# Mutating an antibody Fv against a GreA/GreB family elongation factor

The target is a GreA/GreB family elongation factor from Ramlibacter.

Target sequence: MDAVNLGERTLTELDFGRLSQLREVQTSFQFSTLLDRADVVEPLLAPCDVVTMYAQVDLEDVATGRRHRFVLCYPGQTEPREGYISVLSPVGMALIGLRVGAVAQWHSPSGQPCKARVMAVSRIAQFSA

Starting Fv, numbered sequentially along each chain (H: heavy, L: light; target residues have no prefix): VH: QVHLVQSGAEVKKPGASVKVSCKASGYDITGRLLHWVRQAPGQRLEWMGWIFPEAGKTRYSQKFQDRVTITRDTSASTAYMELSSLRSEDTAVYYCALFLHRSSETIGAIWGQGTMVTVSS VL: DIVMTQSPDSLAVSLGERATINCKSSQNLFDSSRQRNGLAWYQQKPGQPPKLLFYWASTRVSGVPDRFSGSGSGTDFTLTISSLQAEDVAVYYCHQYHSKDRTFGGGTKVEIK

Predicted starting complex, target first:
């Protein structure tokens, strides 16, 4: 299985550390490859428009123009009605560490390729410090 | 407060390798990028790479990637930088550092004291 | 790699006079999402490790005297010491962290005339 989005991912020290611990418990080739290829940065140097854990992400489907809003979370914190999705989901792995303007790619349950552009990223206040 | 303490000065011959240690105290640095930077006498500082000690992930500068290896021993709160195939132009002070470290209310950089490595025939 | 060029290589300034150190990068250091330039200034005295003065080009580190200021954007940056003191004799380096292969300038040695 090739990694979704071969573009560069940027992870904060905190996110990389926590996701590396998650890899120890729940792993896949795609997730391991994502972490191995990611760049890691000090929190103060991270771009403000990077999709971090607990980021609210606004997406626009490239083909249809439909808009979606998600919040990335760890497994066990999902709340589909509120848009809380696991970072280990196909969409979550496609989003983590991308910047505004990047195109996330994944496959639907039917195997269809999906593309959406990251339109905006918002952070919960406790992660902006 | 956080302190980075490096191993002592070394004298090496061309073709040898050197391994410099950097021990952290006063803070758990396993979740921080630890950088290595060198400075030849009278020359500019050169970034060599970083390690994220908890996971052992590294990134090396293009200049050094074929000769540098950065490792760690998290139980000893220690990182290591090994430079192989030494040449006279590798004579330098080697530093480990934490960039943009927040300590209490301040932001700054924490540097080790430096390790002089002399390469001579 | 982003090449950092400092000028002058050395600078002799009378006590109480202004010292101006220039740093030019080969690529734009501006990060549009942060609205900041990925540039730092360091001071280094003989036998000591570098000491951080500024990050994001103009953000002062706590404890750095007010006579120091950092300015500039894009490719052109300046460190200014408005009134040189004896303790300011050092070599000053600019440093970019905009790219992954972080690089330093060649340094500017500041001396008392």
């Amino acid at each position: 299985m090739d990694a979704v989005n071969l573009g560069e991912r940027t992870l904060t020290e905190l996110d990389f550390g926590r996701l590396s611990q998650l890899r120890e418990v729940q792993t896949s080739f795609q997730f391991s490859t994502l972490l191995d290829r990611a760049d890691v940065v000090e929190p103060l140097l991270a771009p403000c428009d990077v999709v971090t854990m607990y980021a609210q992400v606004d997406l626009e489907d490239v083909a249809t123009g439909r808009r979606h809003r998600f919040v990335l979370c760890y497994p066990g914190q999902t709340e589909p009605r509120e848009g809380y999705i696991s970072v280990l989901s196909p969409v979550g792995m496609a989003l983590i560490g991308l910047r505004v303007g990047a195109v996330a790619q994944w496959h639907s349950p039917s195997g269809q390729p999906c593309k959406a552009r990251v339109m905006a990223v918002s952070r919960i206040a406790q992660f902006s410090a | 407060q956080v302190h980075l303490v490096q191993s002592g000065a070394e004298v090496k011959k061309p073709g040898a390798s050197v391994k410099v240690s950097c021990k952290a105290s006063g803070y758990d640095i396993t979740g921080r990028l630890l950088h290595w930077v060198r400075q030849a006498p009278g020359q500019r500082l050169e970034w060599m790479g970083w390690i994220f000690p908890e996971a052992g992930k590294t990134r090396y500068s293009q200049k050094f990637q074929d000769r540098v290896t950065i490792t760690r021993d998290t139980s000893a709160s220690t990182a290591y930088m090994e430079l192989s195939s030494l040449r006279s132009e590798d004579t330098a002070v080697y530093y480990c550092a934490l960039f943009l470290h927040r300590s209490s209310e301040t932001i700054g950089a924490i540097w080790g004291q430096g390790t002089m490595v002399t390469v001579s025939s | 790699d982003i090449v950092m060029t400092q000028s002058p290589d050395s600078l002799a300034v009378s006590l109480g006079e202004r010292a101006t150190i220039n740093c030019k990068s080969s690529q734009n250091l501006f990060d549009s999402s942060r609205q900041r330039n990925g540039l730092a200034w360091y001071q280094q005295k003989p036998g000591q490790p570098p000491k951080l003065l500024f990050y994001w080009a103009s953000t002062r580190v706590s404890g750095v005297p007010d006579r120091f200021s950092g300015s500039g954007s894009g490719t052109d940056f300046t460190l200014t010491i408005s009134s040189l003191q004896a303790e300011d004799v050092a070599v000053y380096y600019c440093h970019q962290y905009h790219s992954k292969d972080r690089t330093f300038g060649g340094g500017t040695k500041v001396e008392i005339k």

All structures and binding outcomes here are computer predictions, not measurements.

## CDR-H3 and the light-chain loops

Trial 1. If we mutate H:Phe99 to Leu in CDR-H3, should we expect the binder to improve?

Prediction: No, expect no meaningful change. Both side chains only graze target Glu42, so the aromatic ring appears dispensable. The starting design remains the template, the best design so far and the one on which mutations are made.

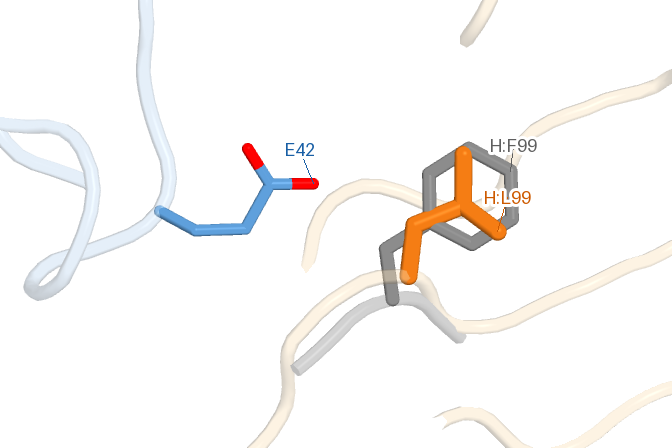
H:Phe99 to Leu beside target Glu42, with the old side chain gray, the new one orange and the target blue. Each close-up shows one of several predicted models, with close polar atoms joined by dashes; only those that persist from model to model count as bonds in the text.

Trial 2. Is the L:His98 to Tyr variant a stronger binder than the template?

Prediction: No, it is computed to be about equivalent. Neither residue at this CDR-L3 position keeps a steady hold on the target. Other contacts shift without net benefit, and the template stays.

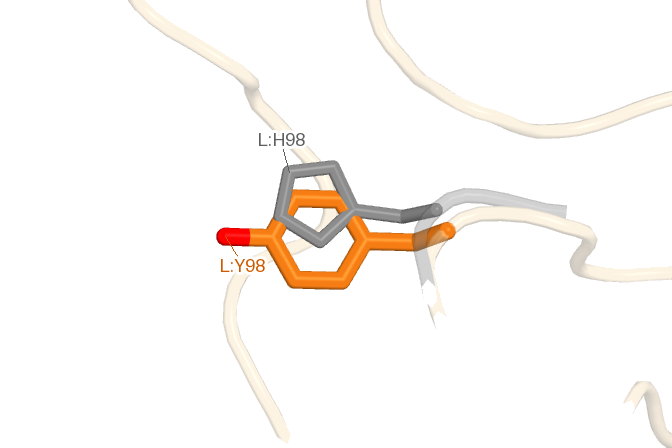
L:His98 to Tyr, with no target residue near enough to draw.

Trial 3. Would L:Ser33 to Val together with L:Trp56 to Gly hurt binding?

Prediction: Yes, the pair is predicted to hurt. In CDR-L1, L:Ser33 hydrogen-bonds to target Asp49 and the Cys48 backbone. Valine still touches both but has no hydroxyl and loses those bonds. In CDR-L2, glycine gives up the tryptophan's contact with Leu45. Either loss could explain the decline.

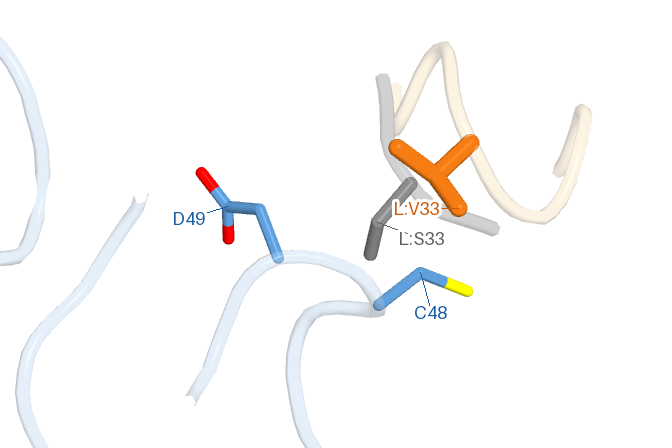
L:Ser33 to Val near target Cys48 and Asp49, with the old binder overlaid on the new pose.

Trial 4. How does L:Ser33 to Arg alter the interaction with the target?

Prediction: The modelled interaction is diminished. Arginine trades serine's hydrogen bonds for a salt bridge to Asp49, but brings its positive charge close to target Arg99, whose salt bridge with L:Asp31 disappears. The new ion pair probably costs more than it earns.

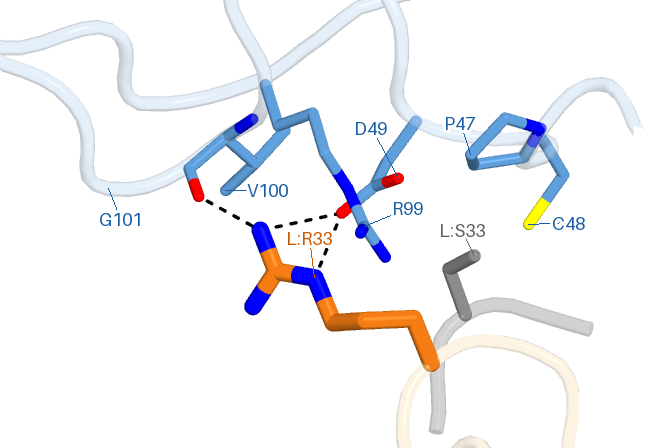
L:Ser33 to Arg among target Pro47, Cys48, Asp49, Arg99 and Val100.

Trial 5. If we introduce H:Ile107 to Thr and L:His98 to Tyr, should the binder improve?

Prediction: Yes, improvement is expected. The smaller, more polar threonine in CDR-H3 only brushes target Leu44, where isoleucine rests against it. Meanwhile H:Arg102 gains contact with Leu44, L:Tyr55 with Leu45 and L:Asp31 with Pro47. L:Tyr98 still makes no steady contact and is neutral alone, which points to the threonine or the combination, perhaps by letting neighbours settle closer. Both mutations enter the template.

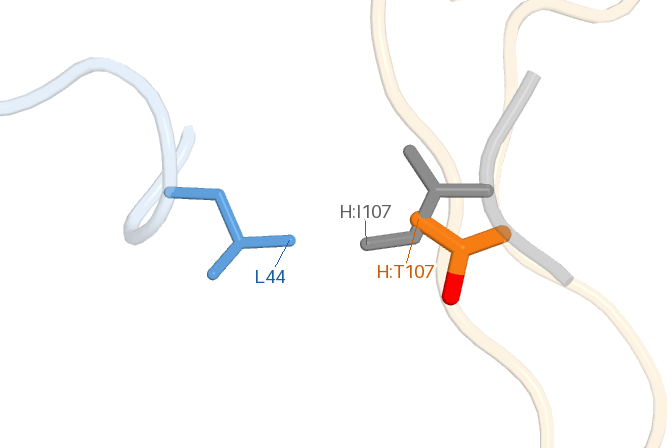
H:Ile107 to Thr beside target Leu44.

Trial 6. Is the L:Arg36 to Lys variant a stronger binder than the template?

Prediction: Yes, it is predicted to be stronger. This CDR-L1 mutation keeps the positive charge on a smaller group. Neither residue steadily touches the target, so the contacts do not explain the gain. L:Lys36 is carried forward.

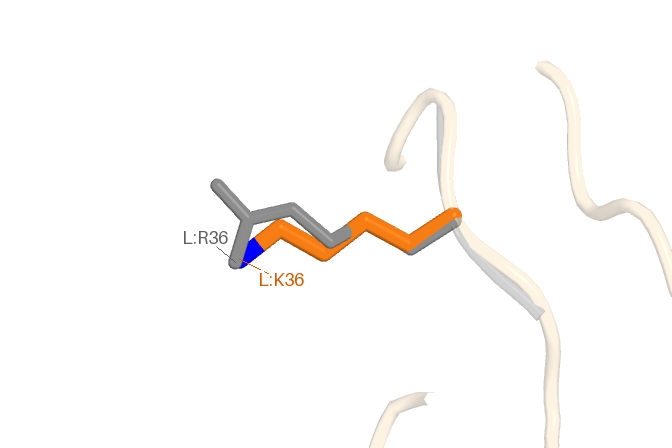
L:Arg36 to Lys, with no target residue close enough to show.

Trial 7. Would L:Arg34 to Asn hurt how the binder sticks to the target?

Prediction: Yes, it is predicted to hurt. From CDR-L1, arginine hydrogen-bonds to the backbone of target Pro43 and Ala46. The shorter asparagine bonds to the backbone of Ala46 and Cys48 and lies against Pro47, which L:Asp31 no longer contacts. Arginine's reach and charge may better suit the carbonyls at the end of this short helix.

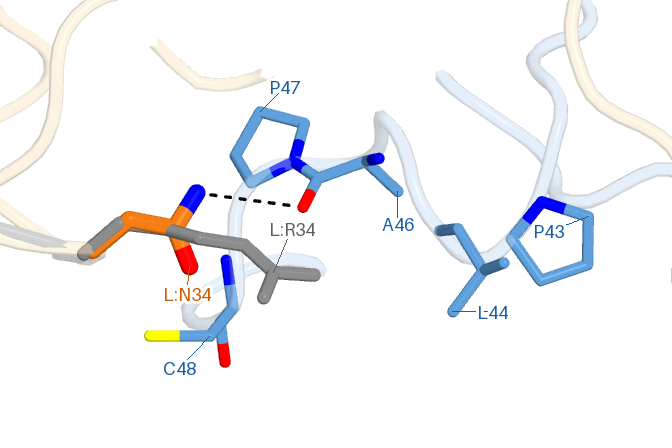
L:Arg34 to Asn with target Pro43, Leu44, Ala46, Pro47 and Cys48.

## The heavy-chain loops

Trial 8. How does H:Phe52 to Gly alter the interaction?

Prediction: The computed interaction is greatly diminished. The CDR-H2 phenylalanine covers Glu13, Phe16 and Gly17 on a target helix, where Gly17 leaves room for a broad ring. Removing that ring presumably uncovers the patch, but the variant cannot be placed reliably on the target, so its contacts are unknown.

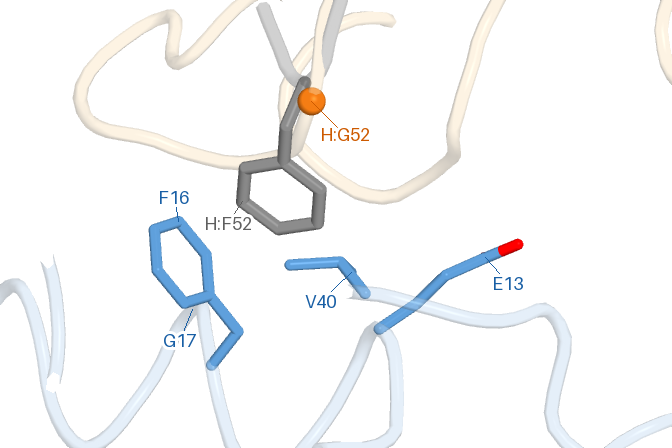
H:Phe52 to Gly with target Glu13, Phe16, Gly17 and Val40.

Trial 9. If we mutate H:Leu33 to Ile, should we expect improvement?

Prediction: No, expect a decline. This CDR-H1 position keeps its backbone hydrogen bond to target Glu13 and its packing against Glu13, Val40 and Val41, but loses Glu42. The bond from L:Ser33 to Asp49 also goes. Branching nearer the backbone seems to fit less well here.

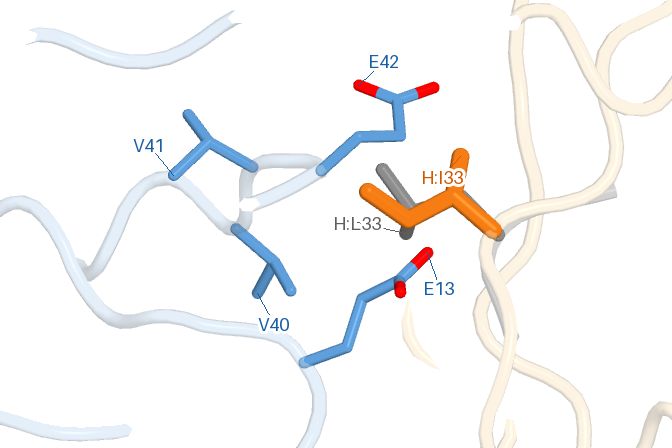
H:Leu33 to Ile with target Glu13, Val40, Val41 and Glu42.

Trial 10. Does the H:Phe99 to Ile variant bind more strongly than the template?

Prediction: No, predicted binding is about the same. Isoleucine makes fuller contact with target Glu42, but H:Leu100 lets go of Leu44 and Leu45, and H:Arg102 of Leu44. Gains and losses may cancel, and H:Phe99 stays.

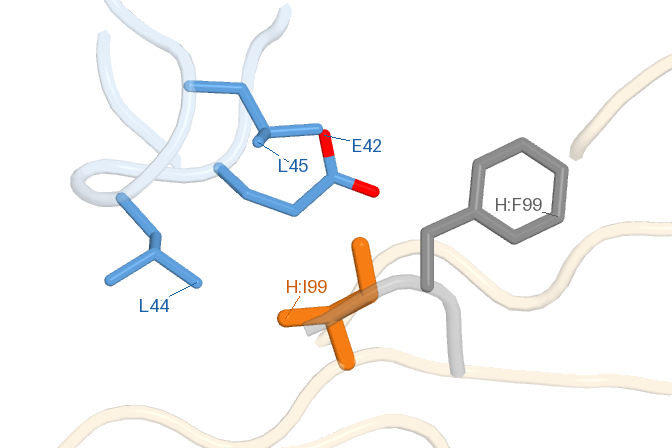
H:Phe99 to Ile near target Glu42, Leu44 and Leu45.

Trial 11. Would H:Leu100 to Ile hurt binding?

Prediction: No, it is actually expected to help. This CDR-H3 residue keeps its hydrophobic contacts with target Leu44 and Leu45 and adds Glu42, suggesting a better fit of shape. A salt bridge from H:Arg32 to Glu13 also returns, though it does so in the unfavourable trials 7 and 9 too. H:Ile100 joins the template.

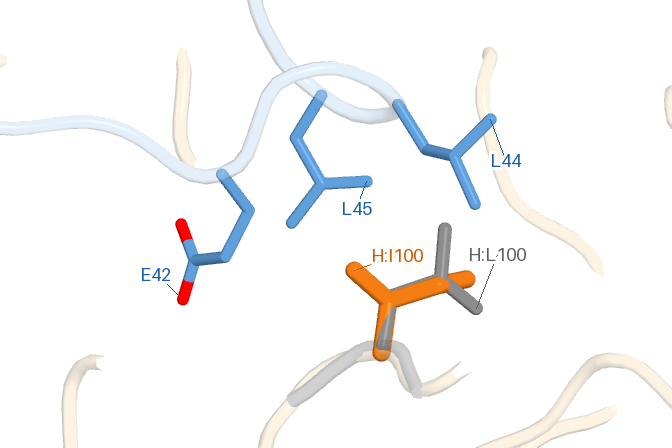
H:Leu100 to Ile near target Glu42, Leu44 and Leu45.

## Around target Glu13 and the stretch from Glu42 to Asp49

Trial 12. How do H:Arg32 to Tyr and L:Ser33 to Asp together alter the interaction?

Prediction: The modelled interaction is sharply diminished. Tyrosine in CDR-H1 still touches target Glu13 but cannot form arginine's salt bridge. Aspartate loses serine's hydrogen bonds and may be repelled by Asp49, and the bridge from L:Asp31 to Arg99 breaks. The blame cannot be assigned to either mutation alone.

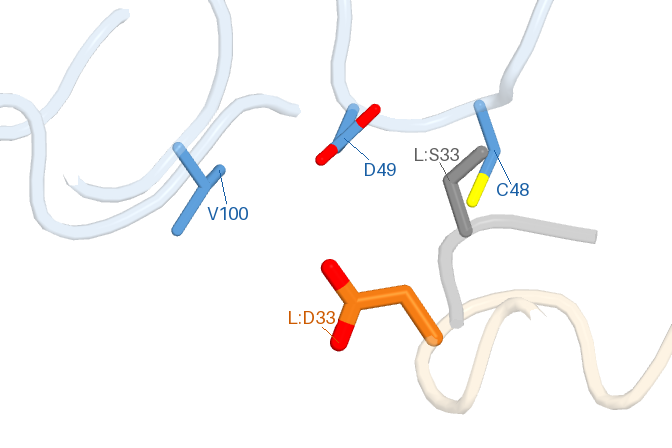
L:Ser33 to Asp near target Cys48, Asp49 and Val100, with the old binder overlaid on the new pose.

Trial 13. If we introduce H:Thr107 to Lys and L:Arg34 to Tyr, should the binder improve?

Prediction: No, expect a large decline. Lysine finds no steady partner. Tyrosine contacts target Pro47 and hydrogen-bonds to Arg99, but gives up the bonds to the Pro43 and Ala46 backbone. H:Leu33 and H:Ile100 also lose Glu42. This fits a preference for L:Arg34, although the lysine may contribute.

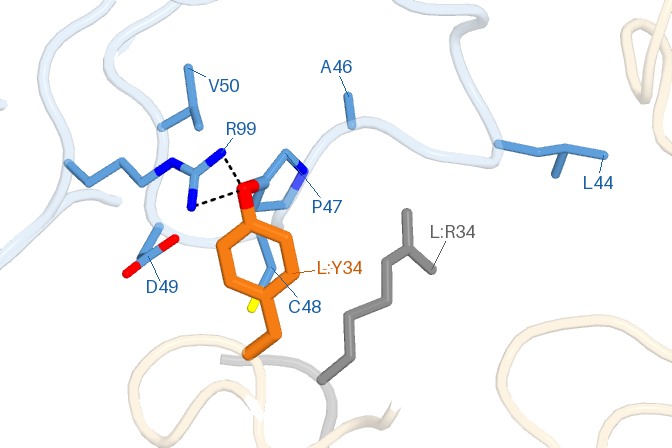
L:Arg34 to Tyr with target residues including Ala46, Pro47, Cys48 and Arg99.

Trial 14. Is a variant with H:Phe52 to His and H:Thr107 to Phe stronger than the template?

Prediction: No, it is predicted to be far weaker. Histidine gains a hydrogen bond to the target Glu13 backbone but no longer covers Gly17. H:Phe107 settles against Leu44, while H:Arg102 loses that contact. A more polar ring at H:52, extra bulk at H:107, or both could be responsible.

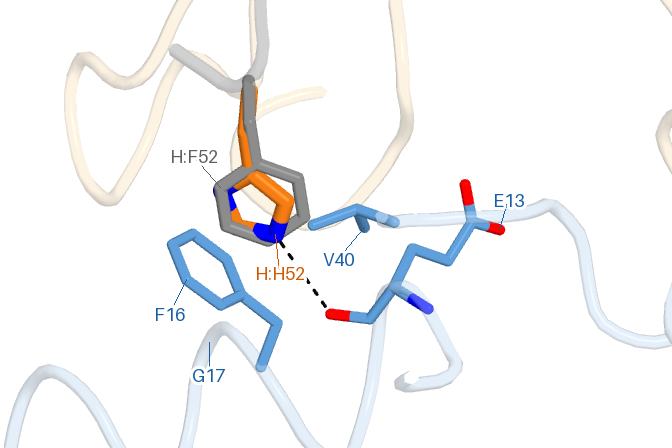
H:Phe52 to His with target Glu13, Phe16, Gly17 and Val40.

Trial 15. Would H:Gly31 to Pro hurt how the binder sticks?

Prediction: No, expect no real effect. Either residue only skims target Glu13, so CDR-H1 appears to tolerate the stiffer backbone without profiting from it. The template keeps glycine.

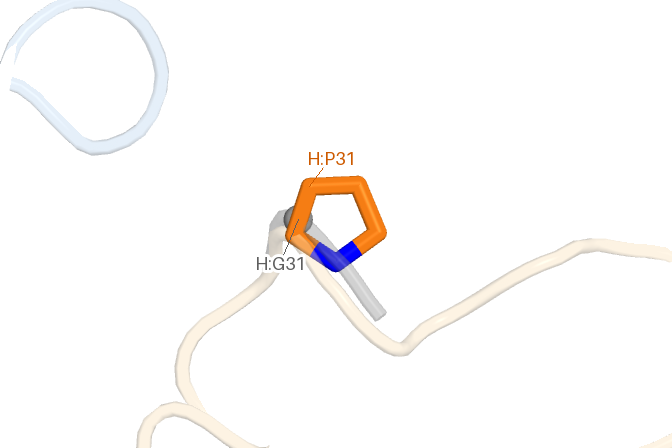
H:Gly31 to Pro, with no target residue near enough to draw.

Trial 16. How does H:Arg102 to Ser alter the interaction?

Prediction: The computed interaction is essentially unaltered. The short serine in CDR-H3 loses most of arginine's contact with target Leu44. That contact, gained in trial 5, therefore seems to matter little on its own. The template is unchanged.

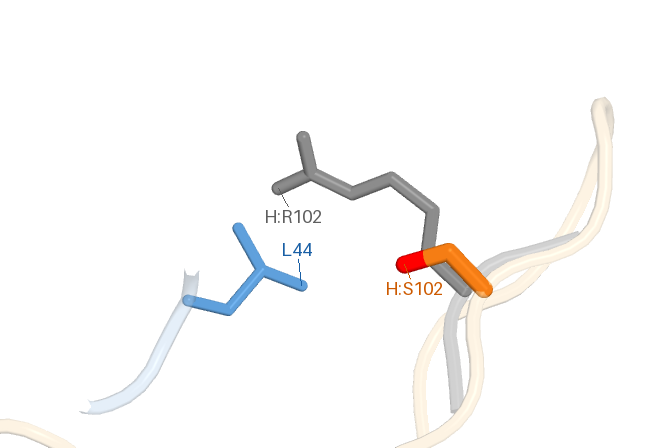
H:Arg102 to Ser beside target Leu44.

Trial 17. If we mutate L:Tyr55 to Phe, should we expect improvement?

Prediction: No, expect no meaningful change. Both rings at this framework position rest against target Leu45, suggesting that the hydroxyl adds little. Tyrosine stays.

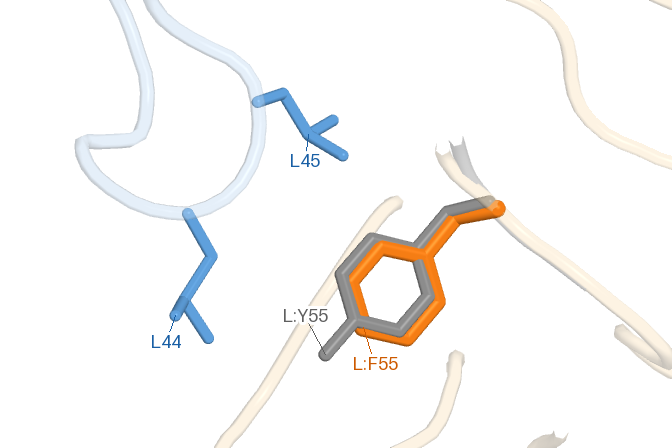
L:Tyr55 to Phe beside target Leu44 and Leu45.

## The whole interface

The best design is the template from trial 11, carrying H:Leu100 to Ile, H:Ile107 to Thr, L:Arg36 to Lys and L:His98 to Tyr. It is predicted to bind far better than the starting Fv, with a confidently modelled interface.

Final sequence: VH: QVHLVQSGAEVKKPGASVKVSCKASGYDITGRLLHWVRQAPGQRLEWMGWIFPEAGKTRYSQKFQDRVTITRDTSASTAYMELSSLRSEDTAVYYCALFIHRSSETTGAIWGQGTMVTVSS VL: DIVMTQSPDSLAVSLGERATINCKSSQNLFDSSRQKNGLAWYQQKPGQPPKLLFYWASTRVSGVPDRFSGSGSGTDFTLTISSLQAEDVAVYYCHQYYSKDRTFGGGTKVEIK

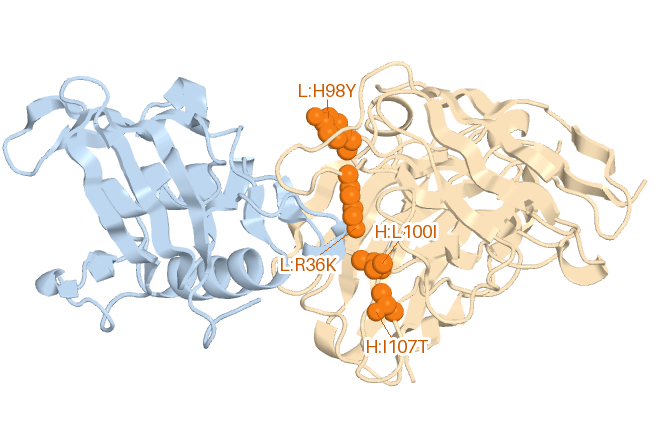
The final complex, with the target pale blue, the binder pale orange and the side chains that differ from the start as orange spheres.

On the target helix bearing Glu13, Phe16 and Gly17, the predictions favour a nonpolar aromatic ring at H:52, with H:Arg32 retained opposite Glu13. Around Glu42 they favour precisely shaped aliphatic side chains, leucine at H:33 but isoleucine at H:100, in each case the isomer that reaches Glu42. H:Ile100 and L:Trp56 also cover Leu45, while a small threonine at H:107 appears to suit the edge of Leu44.

Along Pro43 to Asp49, the predictions favour hydrogen-bond donors to the target backbone: a small serine at L:33 and a long arginine at L:34, with L:Asp31 paired to Arg99. H:His35 and L:Arg102 engage Glu42, and H:Trp50 and H:Lys57 meet Val40, though their importance is untested.

The predictions argue against stripping the ring from H:52, shortening L:Arg34 or putting a charge at L:33. A new salt bridge or hydrogen bond is a poor trade when it disrupts this existing network.